An arginine on a helix of the target, a YCII-related domain-containing protein from Candidatus Glassbacteria, is the most distinctive residue of this site, held by a 70-residue minibinder through both a salt bridge and aromatic packing. All structures here are predictions, and every statement about binding is inferred from them, with no measurement made.

Target: MEKIEYAVILKPARENFIRTITTEESRAVEGHFEYFKMLFEKGALKYAGRCEDGYLGLAILECENEPEARALMAEDPAIASGVFEHTIKAWRTALVVERWS

Starting binder: GRIRFLSERAREEFEEFMREIREERRELLEQLPRADGAGRAEVLKALEDLPVRARVALMIATGASPYLFV

Computed backbone of the complex, before any changes:
Amino acid sequence: MEKIEYAVILKPARENFIRTITTEESRAVEGHFEYFKMLFEKGALKYAGRCEDGYLGLAILECENEPEARALMAEDPAIASGVFEHTIKAWRTALVVERWS
Amino acid sequence: GRIRFLSERAREEFEEFMREIREERRELLEQLPRADGAGRAEVLKALEDLPVRARVALMIATGASPYLFV
Repeated sequence: MEKIEYAVILKPARENFIRTITTEESRAVEGHFEYFKMLFEKGALKYAGRCEDGYLGLAILECENEPEARALMAEDPAIASGVFEHTIKAWRTALVVERWS
Repeated sequence: GRIRFLSERAREEFEEFMREIREERRELLEQLPRADGAGRAEVLKALEDLPVRARVALMIATGASPYLFV
């Protein structure tokens, strides 16, 4: 019943990713964003962003437990194809503004 | 509209990257007539990927591409 927040840290699986991206990797990343938009519209994804230099991406999921968080991320095309690696950790939001921009 | 870069540094970095891409393209096109078998496939694949890299680099330099990493 109660929902838990999960931080998902995303990184490309290989170095120099942006400067050497392939057509196939670009398609996986596009699918990843479409999937994240769907999760956002459904309320499961509360925040998503990335470092400007591409060092990592951060997403905050809200779901019932860690197995659910892992199942949701396994459906991400970039994670499923191995283009992104990910780490999932239970998250405690301490501060958040009412509006970002 | 006009292209709006996030900063002067972002624009300069993008332009430098584009020069590298153009040079790589020139080198690949010089190799293509002499390549065969697996070597030819590699040259063709590299040529196919260059426009993708250029598009991605532009999206990063302008802040237009949230989909690269999230």

The arginine is target R19, which meets F17 and E20 of the binder's first helix. The binder's second helix runs along target I18 to E24, and its C-terminal loop reaches target residues including H32, F33 and A48 to R50. Each mutant is compared with the parent, the best design up to that point.

Replacing K with Q at position 45 and L with E at position 68 is predicted to impair binding severely. In the parent, binder K45 forms a salt bridge with target E24, and binder L68 packs against target I18. The mutant has no reliable pose, and either the lost positive charge or the new acid beside a hydrophobic residue could be responsible.

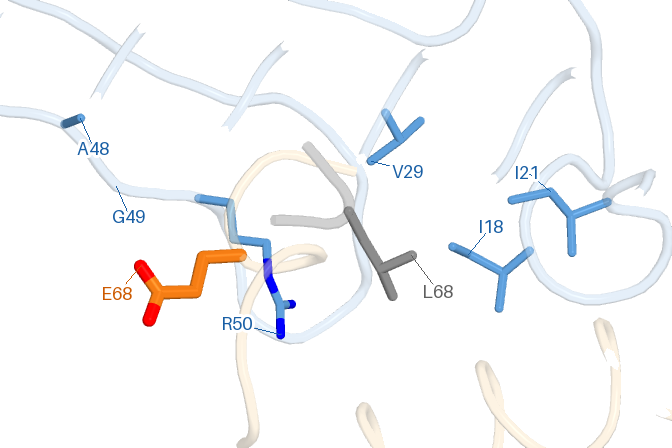
L to E at position 68, overlaid on the parent's pose near target I18, V29 and R50, with the old side chain gray, the new one orange and target residues blue. In every panel, a dashed line is a polar contact in that particular model; a bond that most other predictions lack is treated as absent in the text.

V to T at position 52 is predicted to improve binding. Threonine keeps the valine's packing against target T23 and adds a hydrogen bond to it, while binder R53 gains one to the backbone of target T20. A hydroxyl on the same branched shape apparently suits this polar neighbor. This mutant becomes the parent.

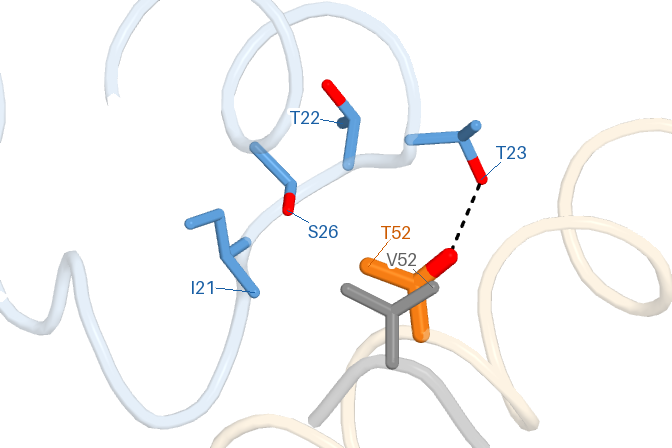
V to T at position 52, beside target T22, T23 and S26.

With V to L at position 70, predicted binding is essentially unchanged. Binder V70 makes a backbone hydrogen bond to target H32 and packs against target F36, A48 to R50 and G57, whereas leucine only grazes R50. Binder V56 also loses target I18. The contacts do not explain why these losses cost so little, and the parent is retained.

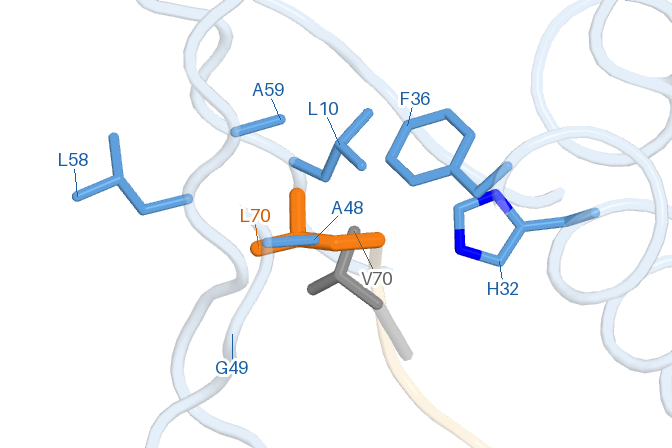
V to L at position 70, near target H32, F36, A48 and G49.

Changing T to N at position 52 is predicted to impair binding. Asparagine still packs against target T23 but trades the hydrogen bond to it for bonds to target S26 and the T22 backbone. Binder R53 shifts its backbone bonding from target T20 and I21 to R19, and binder V56 loses target I18. The amide may seat the helix less well than threonine does.

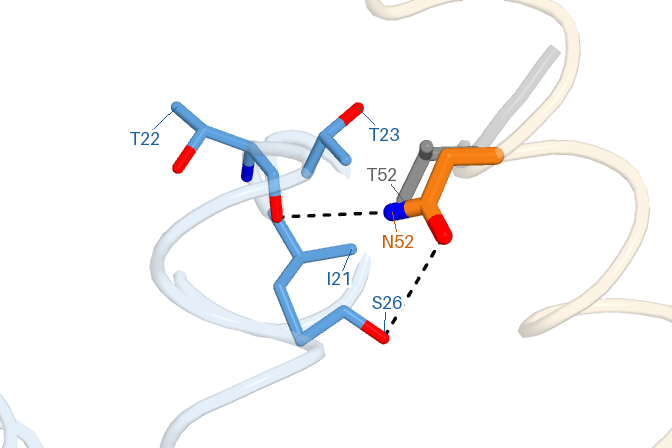
T to N at position 52, beside target T22, T23 and S26.

A large loss of binding is predicted for R to P at position 53. Binder R53 packs against target T20 and I21 and hydrogen-bonds to their backbone. Proline cannot donate these bonds and probably distorts the second helix, and no credible complex emerges.

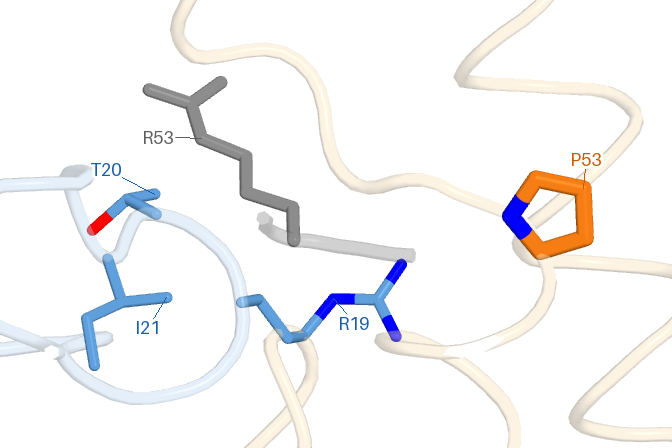
R to P at position 53, overlaid on the parent's pose at target R19, T20 and I21.

D to G at position 49, combined with Y to D at position 67, is predicted to impair binding greatly. Binder D49 packs against target T22 and hydrogen-bonds to both the side chain and backbone of T23, while binder Y67 rests on target V29. The mutant gives up both side chains and cannot be placed with confidence, so their separate costs are unknown.

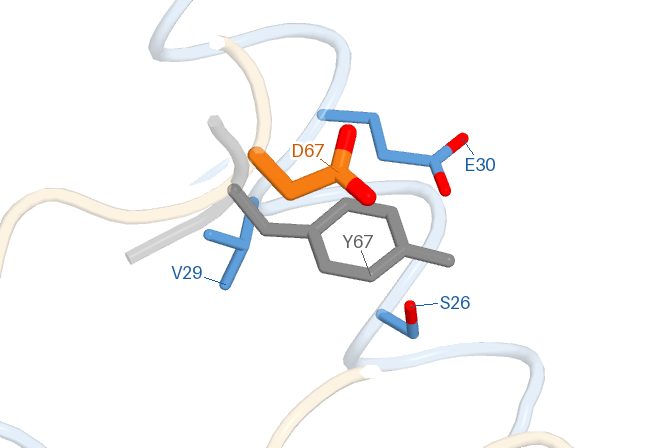
Y to D at position 67, near target S26, V29 and E30.

The mutant with E to L at position 20 and L to F at position 68 is predicted to bind far more weakly. Leucine cannot keep the salt bridge from binder E20 to target R19, and phenylalanine adds bulk where binder L68 now lies against target R50. With no dependable pose, neither can be singled out.

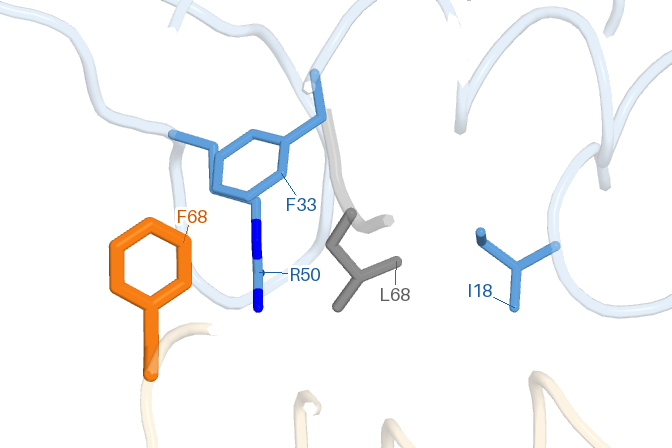
L to F at position 68, overlaid on the parent's pose near target I18, F33 and R50.

Together, V to A at position 56 and L to W at position 68 are predicted to impair binding. Binder V56 covers target I18 and I21, but the smaller alanine reaches only I18. Tryptophan loses the leucine's contact with target R50 and finds no stable substitute, and binder R53 loses its bond to the target T20 backbone. Reduced packing at either position may contribute.

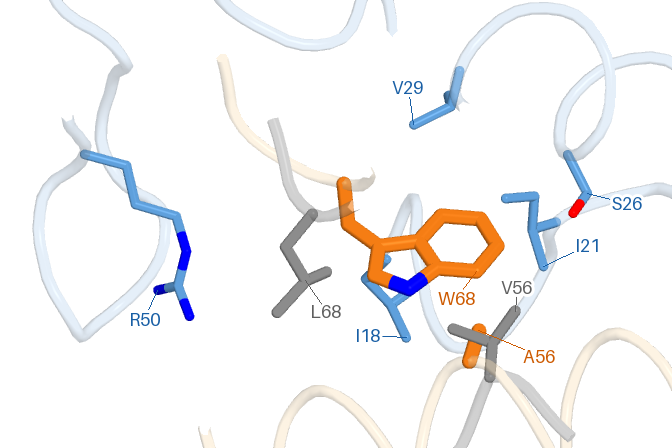
V to A at position 56 and L to W at position 68, near target I18, I21 and R50.

K to H at position 45 is predicted to weaken binding. The salt bridge to target E24 disappears, histidine makes no lasting contact, and binder R53 loses its bond to the target T20 backbone. Shorter and mostly uncharged, histidine probably cannot offset E24, which lies close to the binder's own acidic D49.

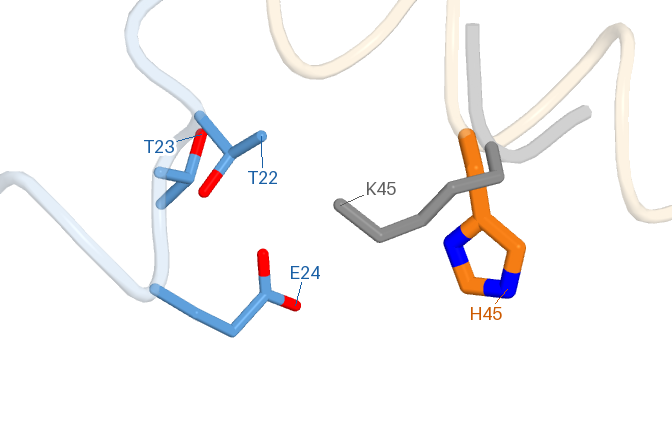
K to H at position 45, near target T22, T23 and E24.

Replacing E with P at position 20 is predicted to impair binding severely. Proline removes the salt bridge partner of target R19, and the pose becomes uncertain. Disruption of the binder's first helix may matter as much as the missing charge.

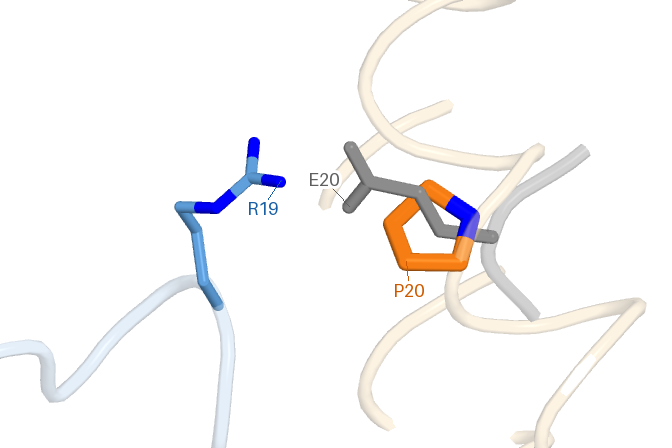
E to P at position 20, overlaid on the parent's pose at target R19.

For E to D at position 20 with K to Y at position 45, the prediction is much weaker binding. These positions form the parent's salt bridges to target R19 and E24. Aspartate keeps the charge with less reach, and tyrosine has no positive charge. No reliable pose remains to show which matters more.

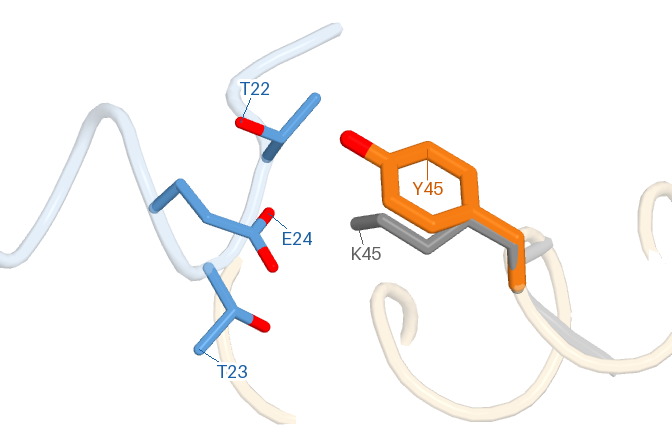
K to Y at position 45, overlaid on the parent's pose near target T23 and E24.

D to E at position 49 and V to T at position 56 are jointly predicted to impair binding greatly. The complex is too uncertain to inspect. The longer acid may no longer fit the hydrogen bonds to target T23, or the new hydroxyl may be unwelcome against the hydrophobic target I18 and I21.

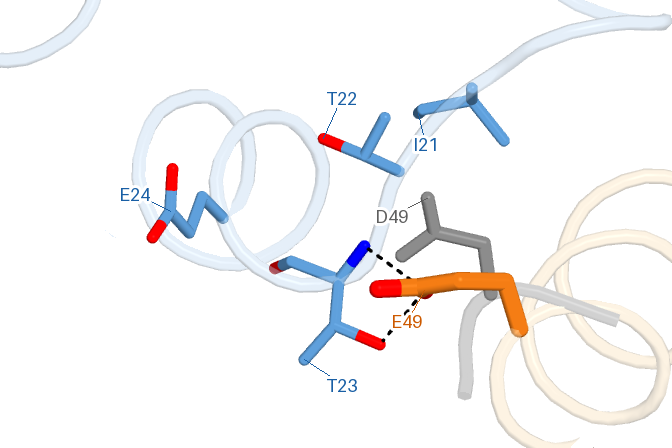
D to E at position 49, near target T22, T23 and E24.

R to D at position 53 is predicted to cause a large drop in binding, and it leaves no trustworthy pose. The arginine donates hydrogen bonds to the backbone of target T20 and I21. A short carboxylate cannot do so and is probably repelled by the backbone oxygens there.

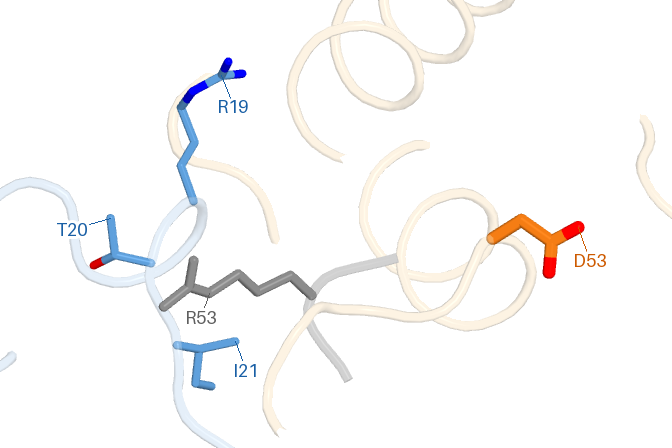
R to D at position 53, overlaid on the parent's pose at target R19, T20 and I21.

R to Q at position 53, together with S to E at position 65, is predicted to improve binding. Glutamine packs along target R19, T20 and I21 and keeps the hydrogen bond to the I21 backbone, though not to T20. Binder E65 brushes target R50, where serine had no stable contact, and binder Y67 gains target F33. Both replacements may ease the approach to target arginines by making the binder less positive, but their effects are not separated. Both pass into the new parent.

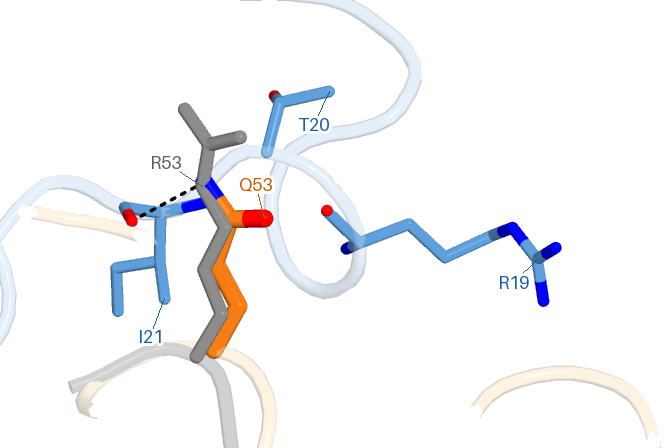
R to Q at position 53, beside target R19, T20 and I21.

E to T at position 20 with P to V at position 66 leaves predicted binding about the same. Threonine loses the salt bridge and only skims target R19. Valine packs against target E30 and F33, where proline merely grazed target R50, and binder V70 gains a backbone hydrogen bond to R50. Gains in the loop may offset the lost bridge, which appears dispensable in this setting. The parent is unchanged.

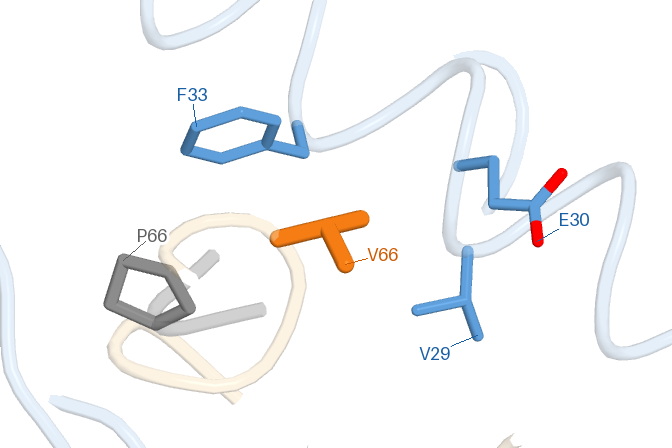
P to V at position 66, with the parent overlaid on the mutant's pose near target V29, E30 and F33.

The combination of P to E at position 51 and V to W at position 70 is predicted to improve binding. Tryptophan keeps the backbone hydrogen bond to target H32 and adds one to the G54 backbone. It leaves target F36, A48 and G49 and fills a largely hydrophobic pocket lined by target L10, P12, I18, R50, G54, L56, G57 and F84. Binder Y67 trades target F33 for I18. Position 51 has no stable target contact before or after, but removing a proline may steady the helix, so the gain cannot be assigned to tryptophan alone. This mutant becomes the parent.

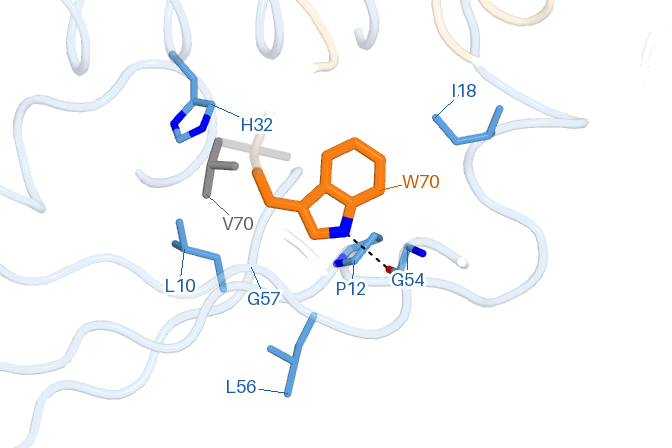
V to W at position 70, among target L10, P12, I18, H32, G54 and L56.

F to Y at position 17 is predicted to impair binding. Tyrosine preserves the packing against target R19 and adds a hydrogen bond to its backbone, but binder Y67 loses target I18. The new bond may not repay the cost of taking the hydroxyl out of water.

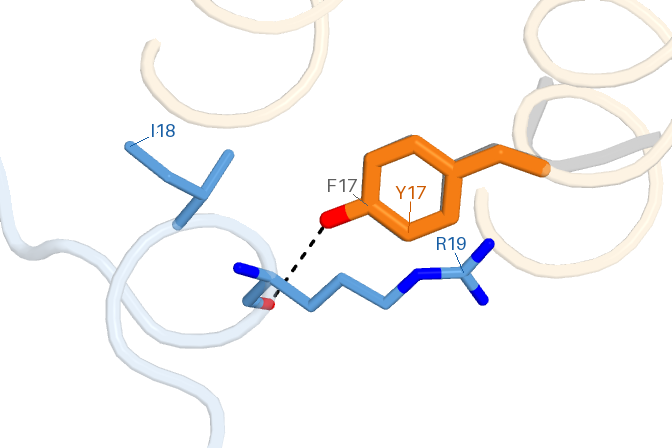
F to Y at position 17, beside target I18 and R19.

Weaker binding is predicted for E to R at position 65 with L to I at position 68. In the parent, binder E65 now packs against target F33, whereas arginine holds no contact. Isoleucine, like leucine, touches the target only lightly. Binder V56 loses target I18, and binder Y67 loses both I18 and V29, suggesting that one or both replacements unsettle the loop.

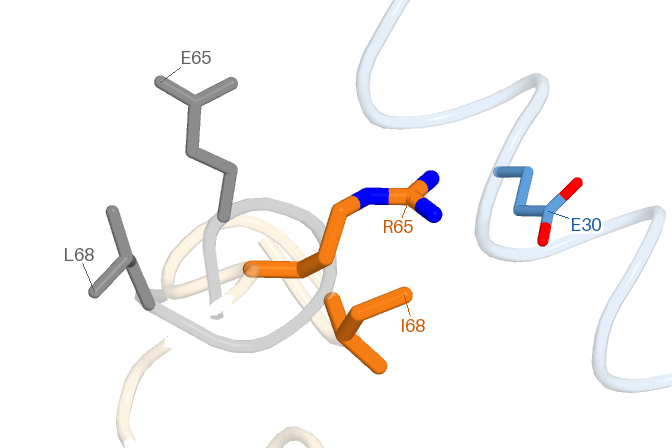
E to R at position 65 and L to I at position 68, with the parent overlaid on the mutant's pose near target E30.

Q to F at position 53 with F to L at position 69 is predicted to impair binding severely, with no credible pose. Phenylalanine cannot make the glutamine's hydrogen bond to the target I21 backbone. Leucine offers less surface where binder F69 packs against target H32, F33, F36, A48 and G49. Either change could account for the loss.

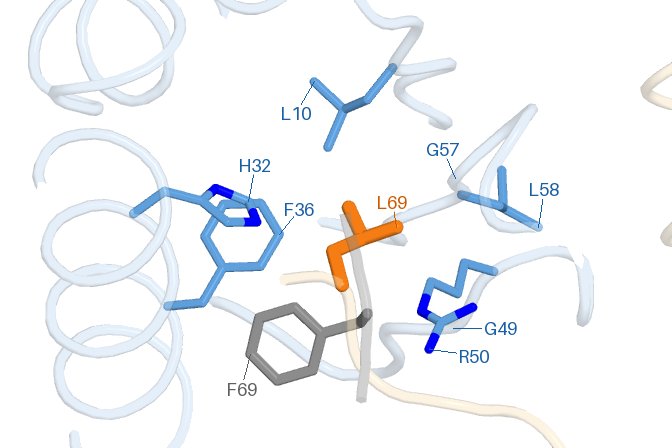
F to L at position 69, near target H32, F36 and G49.

The best design carries P to E at position 51, V to T at position 52, R to Q at position 53, S to E at position 65 and V to W at position 70. It has a confidently modelled interface and is predicted to bind far better than the starting binder.

Final binder: GRIRFLSERAREEFEEFMREIREERRELLEQLPRADGAGRAEVLKALEDLETQARVALMIATGAEPYLFW

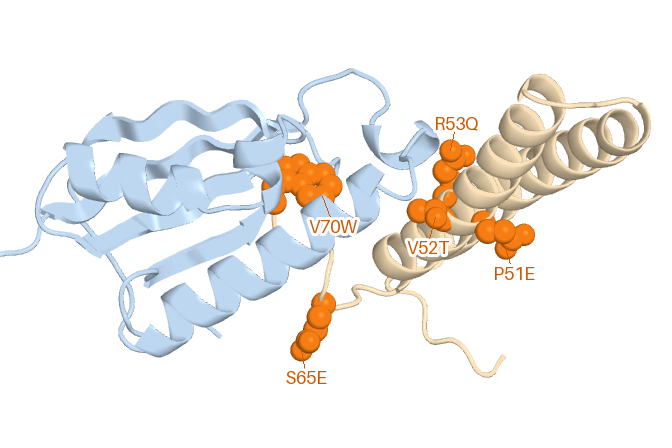
The final complex, with the target pale blue, the binder pale orange and the side chains that differ from the start as orange spheres.

The predictions favor a binder that matches the target's polar stretch from R19 to E24 with well-fitted side chains. In the binder, this means phenylalanine at 17 against target R19, lysine at 45 for target E24, threonine at 52 for target T23, and a long hydrogen-bond donor such as glutamine at 53 for the target I21 backbone. They also favor keeping D49 against target T23 and V56 over target I18 and I21, though these are tested only in pairs. Binder E20 suits target R19 but seems to matter less when the loop compensates.

In the binder's loop, the favored design has glutamate at 65 and aromatic residues at 67, 69 and 70, with F69 against target H32, F33 and F36 and W70 in the pocket around target L10, P12 and F84. The predictions argue against proline at binder positions 20 and 53, aspartate at 53, histidine at 45, asparagine at 52 and tyrosine at 17. The last two show that a new hydrogen bond need not improve predicted binding when packing elsewhere is lost.